# Design review: an antibody Fv against UPF0235 protein EV652_10123

The binder covers a patch of β-sheet, its adjoining loops and one side of a helix on EV652_10123, a UPF0235 protein from Actinomycetota. This surface mixes charged side chains with leucines and prolines.

Target sequence: MRILLRVKPGASRTAVGGRYDGPSGPALVVSVAARAVEGQATKAVLEEVAAAFGVRRSAVTLVRGATSRDKLVAVEGEENVLRPRLEHLLG

Starting Fv: VH: QVQLVQSGAEVKETGESLNISCKVSGNSITKYRISWVRQMPGNGLEWMGRIYAGESEINYRPSFQGHVTISADKSTSTAYLQWRSLKASDTAMYYCAREARNDIYYSYGLNALDIWGQGTMVTVSS VL: EIVMTQSPLTLPVTPGAPASISCRSSQSPLDDGINLDLDWYLQKPGQSPQLLIYLASNRFSGVPDRFSGSGSGTDFTLKISRVEAEDVGVYYCMQFLEYYDFGQGTRLEIK

All structures and changes in binding described here are computed, not measured. Numbering is sequential along each chain. Binder residues are marked heavy or light, and unmarked residues belong to the target. Each step is compared with the parent sequence, the best design up to that point.

## The light chain at Arg64 and Thr67

Step 1 assesses light L97F, and its predicted binding is on par with the parent sequence. Light Leu97 only grazes Val63, Arg64 and Gly65, whereas phenylalanine rests against Thr67 and adds a backbone hydrogen bond. Salt bridges to Arg2 and Arg6 disappear elsewhere, perhaps cancelling the gain. The replacement is not kept.

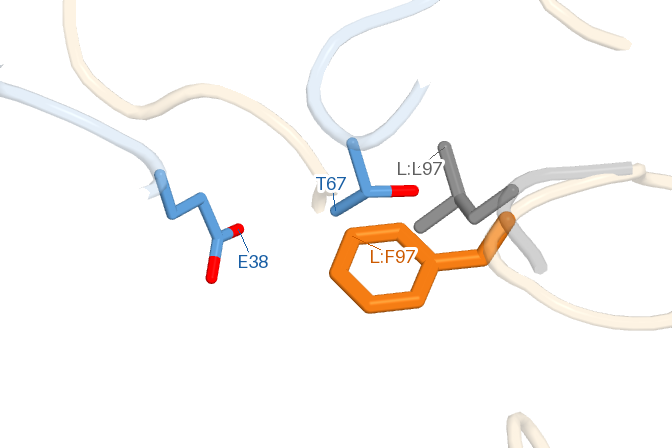
Light L97F, with the old side chain gray, the new one orange, and target Glu38 and Thr67 blue. Here and below, any dashes link polar atoms that lie close in one sampled model; only those that persist from model to model count as bonds in the text.

In step 2, the light L97D and E98S variant is predicted to lose a great deal of affinity. In the parent, light Glu98 hydrogen-bonds to Thr67, which serine may be too short to reach. The variant cannot be placed reliably, however, so neither replacement can be singled out.

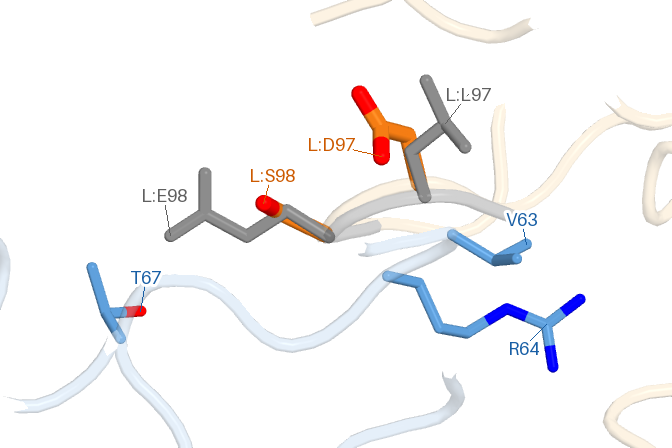
Light L97D and E98S, laid onto the earlier pose beside target Val63, Arg64 and Thr67.

Step 3 evaluates light D37N, and this binder is predicted to bind more strongly than the parent. The aspartate forms salt bridges with Arg2 and Arg64, while asparagine lies against Arg64 and hydrogen-bonds to it. Heavy Ile104 and heavy Tyr105 also gain contact with Leu90 and Leu86, respectively. A neutral amide may be easier to bury here than a carboxylate. The replacement is carried forward.

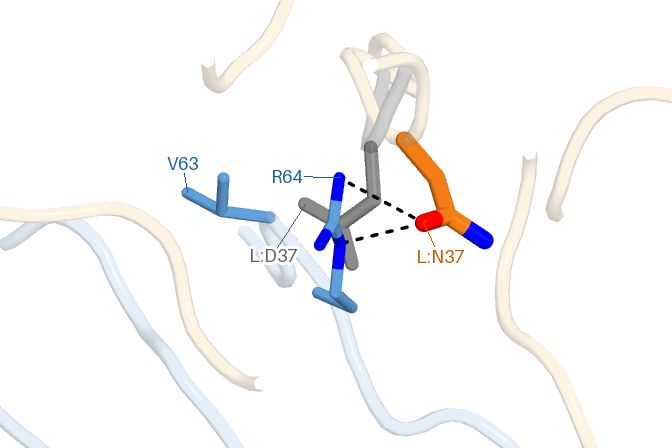
Light D37N with target Val63 and Arg64.

## CDR-H3 and the light loops across the sheet and helix

The predicted verdict for step 4, heavy D103E with light L97D, is worsened binding. Light Asp97 hydrogen-bonds to Thr67, which leucine only brushes, and heavy residue 103 stays marginal to Pro26. Heavy Ile104 loses Pro26 and Leu90, nonpolar contacts that may outweigh the new bonds.

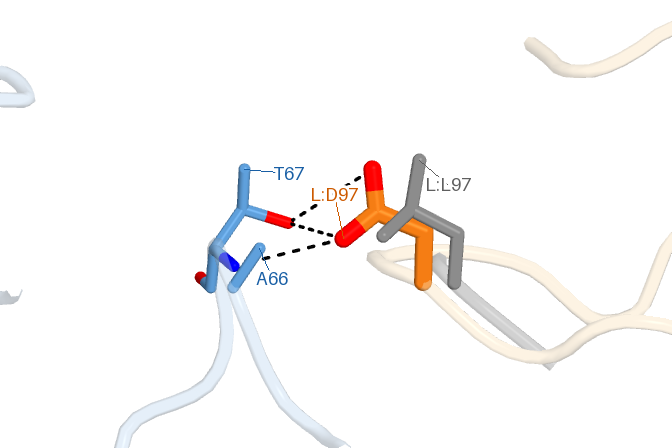
Light L97D with target Ala66 and Thr67.

In step 5, the modelled affinity conferred by heavy L110I trails that of the parent. Heavy Leu110 nestles among Leu4, Arg64, Asp70 and Leu72, with a backbone hydrogen bond to Arg64. Isoleucine merely skims Arg64, the pose shifts, and light Asp39 loses its salt bridge to that arginine. Branching closer to the backbone seems to fit this site poorly.

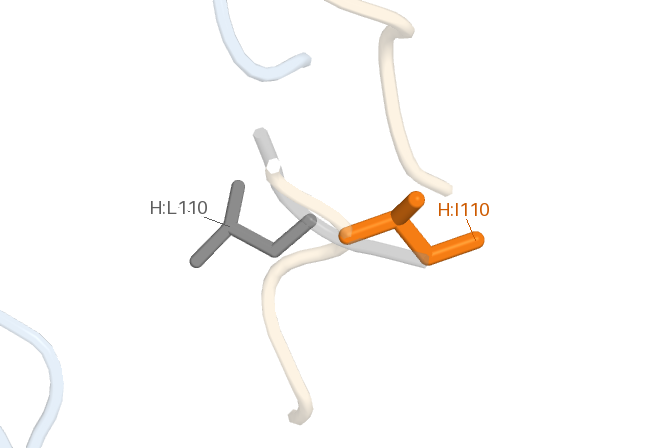
Heavy L110I, with no target residue near enough to draw.

Step 6 assesses light L38D with light L55D, and predicted binding is weaker than the parent's. Light Leu55 lies against Arg2, Val63 and Leu72, and light Leu38 grazes Arg64. Neither aspartate holds a contact, and light Asn37 lets go of Arg64. Nearby arginines apparently do not make carboxylates suitable substitutes for this pair of leucines.

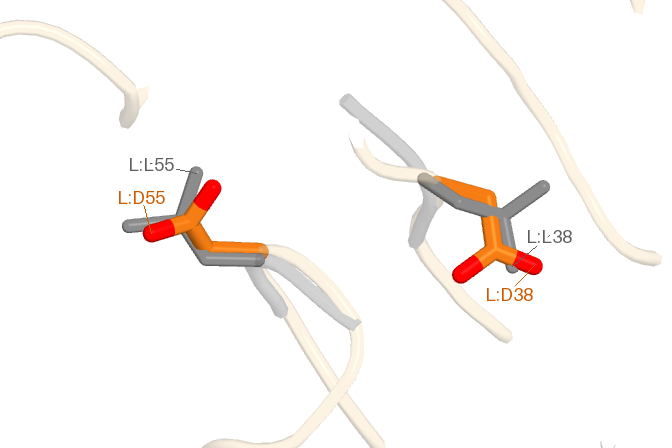
Light L55D and L38D, with no target residue near enough to draw.

In step 7, the variant with heavy Y105F and light I34V is expected to keep its affinity. Phenylalanine retains Arg83 and Leu86 but gives up Met1 and the hydrogen bond to Glu87, suggesting that the hydroxyl adds little. Light residue 34 stays at the fringe of Leu62. The parent sequence stands.

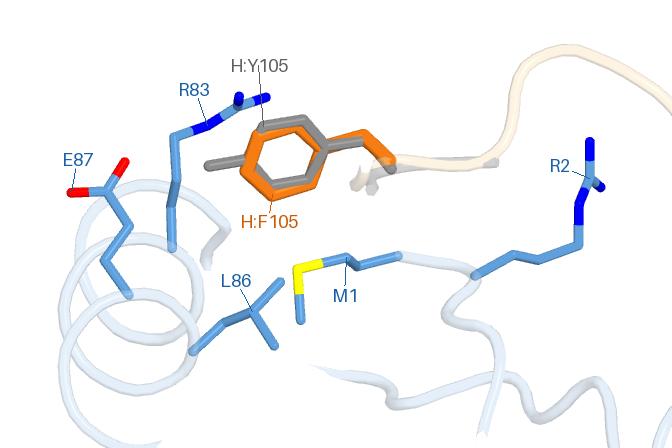
Heavy Y105F with target Met1, Arg2, Arg83, Leu86 and Glu87.

Step 8 evaluates heavy D103E alone, and this binder is predicted to bind more weakly than the parent. Either acid scarcely reaches Pro26, but the pose shifts: heavy Ile104 loses Pro26 and Leu90, and heavy Tyr105 loses Arg83. The same losses occur in step 4, so the extra methylene probably disturbs how the loop sits.

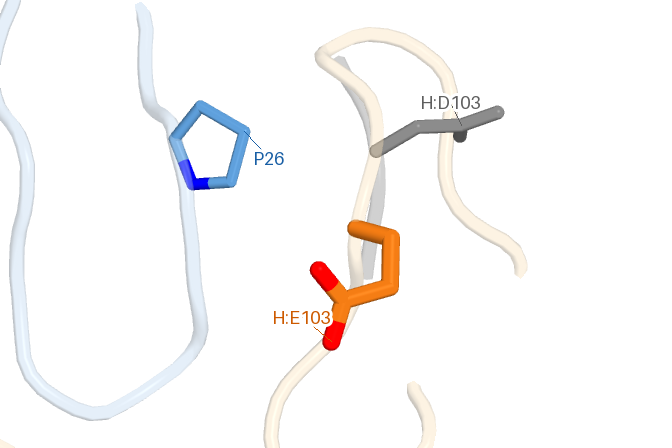
Heavy D103E with target Pro26.

The computed verdict for step 9, light N37D with light L97V, is worsened binding. The restored aspartate forms a salt bridge with Arg64, while valine only brushes Arg64 and Gly65. Light Leu55 loses Arg2 and Val63, and heavy Leu110 loses Asp70. This agrees with step 3, although valine may share responsibility.

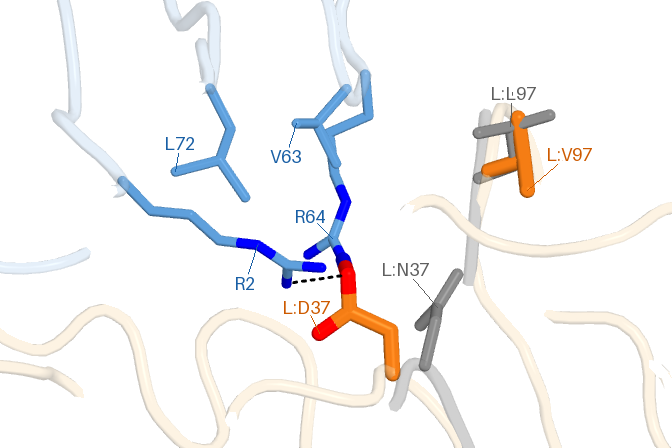
Light N37D and L97V with target Arg2, Val63, Arg64 and Leu72.

In step 10, the predicted affinity conferred by heavy L110I and N111K trails the parent's by a wide margin. Heavy Asn111 hardly meets Arg64, whereas lysine lies along it, hydrogen-bonds to Ser24 and pairs with Asp70. Yet isoleucine again forfeits the leucine's contacts, and the pose shifts. The added polar bonds do not appear to compensate.

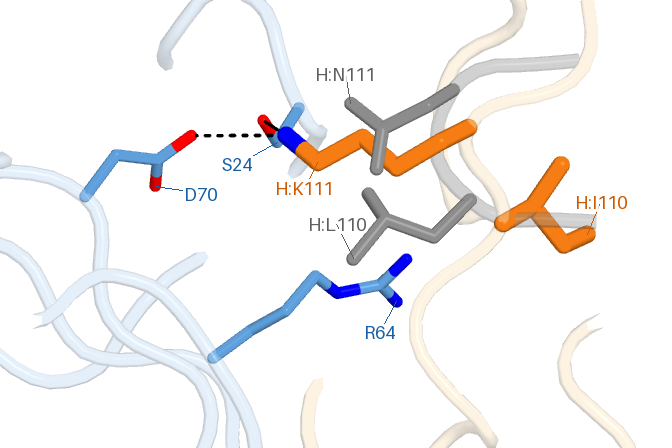
Heavy L110I and N111K with target Ser24, Arg64 and Asp70.

Step 11 assesses heavy I104G with light D31E and N37D, and modelled binding is on par with the parent. Glycine abandons Pro26, Ala27, Leu86 and Leu90, and heavy Tyr105 loses its helix contacts. Light Asp37 pairs with Arg64, while light residue 31 has no lasting contact in either form. The contacts do not explain why so much loss is tolerated. Nothing is carried forward.

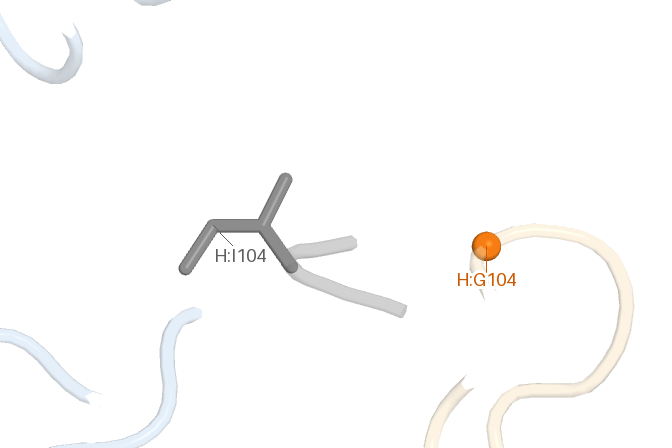
Heavy I104G, with no target residue near enough to draw.

## The rim of the interface

In step 12, the variant with heavy A112V and light D31P gains predicted affinity. Heavy residue 112 only grazes Arg64 before and after, and light residue 31 still has no stable partner, so contacts do not account for the gain. Proline may stiffen its loop, or valine may fill space within the Fv. Both enter the parent sequence.

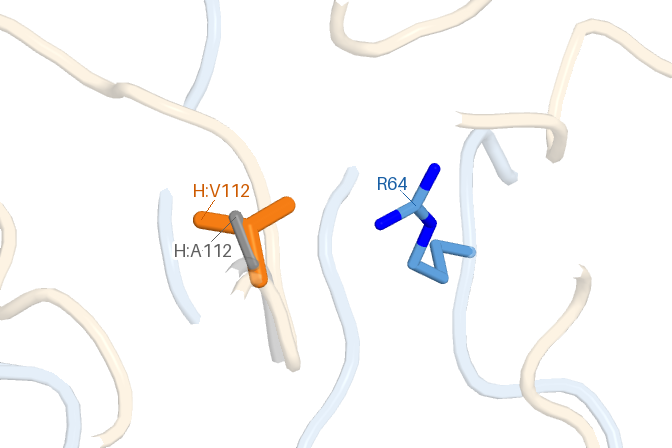
Heavy A112V with target Arg64.

Step 13 evaluates heavy Y106W and G109L with light L97D, and this binder is predicted to bind more strongly than the parent. Tryptophan just reaches Arg83, where tyrosine has no lasting contact, and heavy Leu109 loses glycine's faint contact with Leu72. Light Asp97 hydrogen-bonds to Thr67, replacing leucine's close contact and backbone bond. Elsewhere, heavy Glu55 gains a salt bridge to Arg6, heavy Tyr105 settles against Glu87, and heavy Ser107 meets Ile3. The benefit may be indirect and cannot be assigned to one replacement. All three are kept.

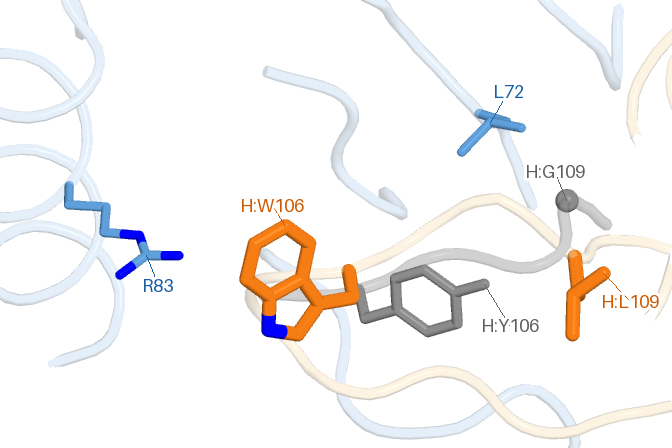
Heavy Y106W and G109L with target Leu72 and Arg83.

The predicted verdict for step 14, light L30F, is steady binding. The ring keeps leucine's contacts with Leu62 and Val63 and extends to Arg64 and Ala66. Light Asn37 loses its hydrogen bond to the Val63 backbone, possibly offsetting the wider coverage. Leucine stays.

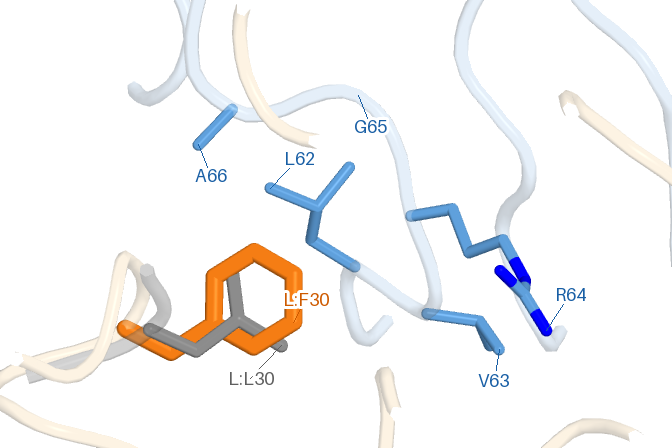
Light L30F with target Leu62 through Ala66.

## CDR-H3 at the Asp21 loop and the helix

In step 15, the computed affinity conferred by heavy R101G and N111H trails that of the parent. Heavy Arg101 pairs with Asp21, hydrogen-bonds to the Gly22 backbone and lies over Ser24 and Gly25. Glycine only skims this loop, and heavy His111, like the asparagine, makes just glancing contact. Losing the arginine is the likelier cause, though it is not isolated.

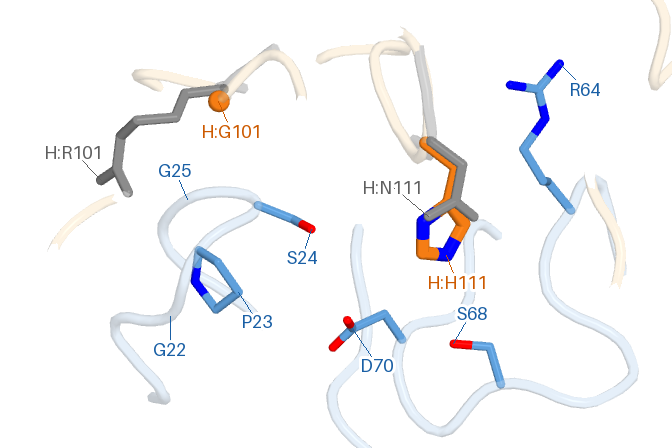
Heavy R101G and N111H with target Gly22 through Gly25, Arg64, Ser68 and Asp70.

Step 16 assesses heavy Y105Q, and predicted binding is on par with the parent. Tyrosine's contacts with Arg83, Leu86 and Glu87 give way to a backbone hydrogen bond with Arg83, and heavy Glu55 loses its salt bridge to Arg6. The ring therefore seems dispensable, but the parent sequence stands.

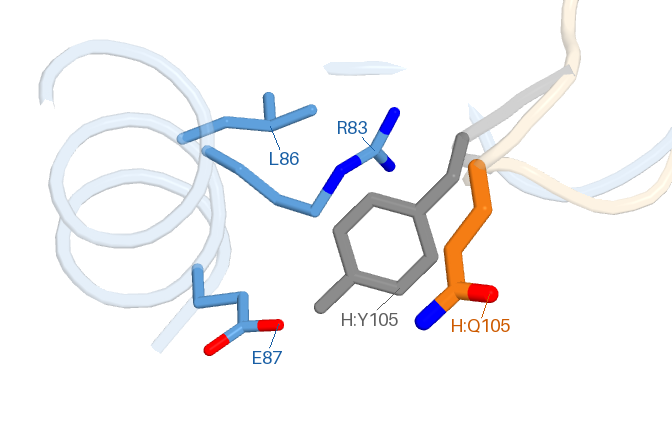
Heavy Y105Q with target Arg83, Leu86 and Glu87.

In step 17, the heavy R101Y variant is expected to keep its affinity. Tyrosine loses the bonds to Asp21 and Gly22 but covers Pro23, Ser24 and Gly25. Taken with step 15, this suggests that covering the loop matters more than charge. Arginine is retained.

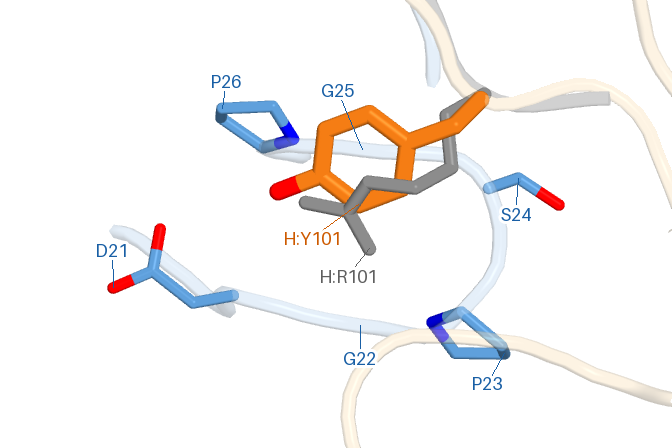
Heavy R101Y with target Asp21 through Pro26.

## The whole interface

The best design comes from step 13 and carries heavy Y106W, G109L and A112V with light D31P, D37N and L97D. Its predicted binding is far better than that of the starting Fv, and its interface is modelled with moderate confidence.

Final Fv: VH: QVQLVQSGAEVKETGESLNISCKVSGNSITKYRISWVRQMPGNGLEWMGRIYAGESEINYRPSFQGHVTISADKSTSTAYLQWRSLKASDTAMYYCAREARNDIYWSYLLNVLDIWGQGTMVTVSS VL: EIVMTQSPLTLPVTPGAPASISCRSSQSPLPDGINLNLDWYLQKPGQSPQLLIYLASNRFSGVPDRFSGSGSGTDFTLKISRVEAEDVGVYYCMQFDEYYDFGQGTRLEIK

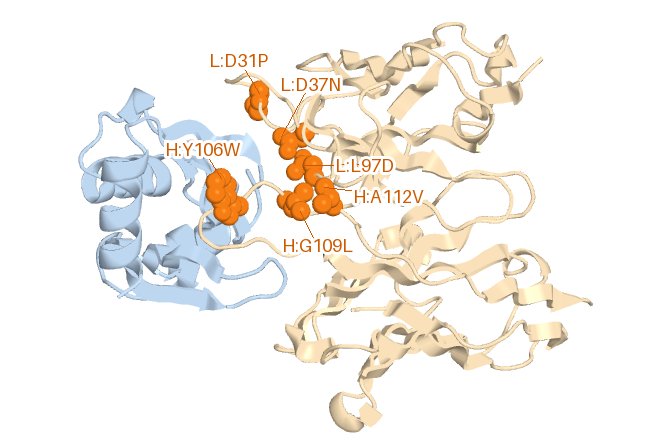
The final complex, with the target pale blue, the binder pale orange and side chains that differ from the start as orange spheres.

The predictions favor a binder organized around Arg64 and the neighboring sheet. They call for leucine at heavy 110, a neutral amide at light 37, and retention of the light Asp39 salt bridge and nonpolar light Leu55. The Asp21 loop suits a large side chain at heavy 101, either arginine or tyrosine. Heavy Arg33, Tyr52, Glu55 and Asn102 also make contacts but remain untested.

Heavy 105 and light 30 tolerate the alternatives tried, while light Asp97 appears in both gains and losses, leaving its own value uncertain. The rim replacements are supported only in the groups in which they arrive. The predictions argue against isoleucine at heavy 110, glutamate at heavy 103, paired aspartates at light 38 and 55, and probably glycine at heavy 101. They favor preserving the fit around Arg64 over adding salt bridges at its expense.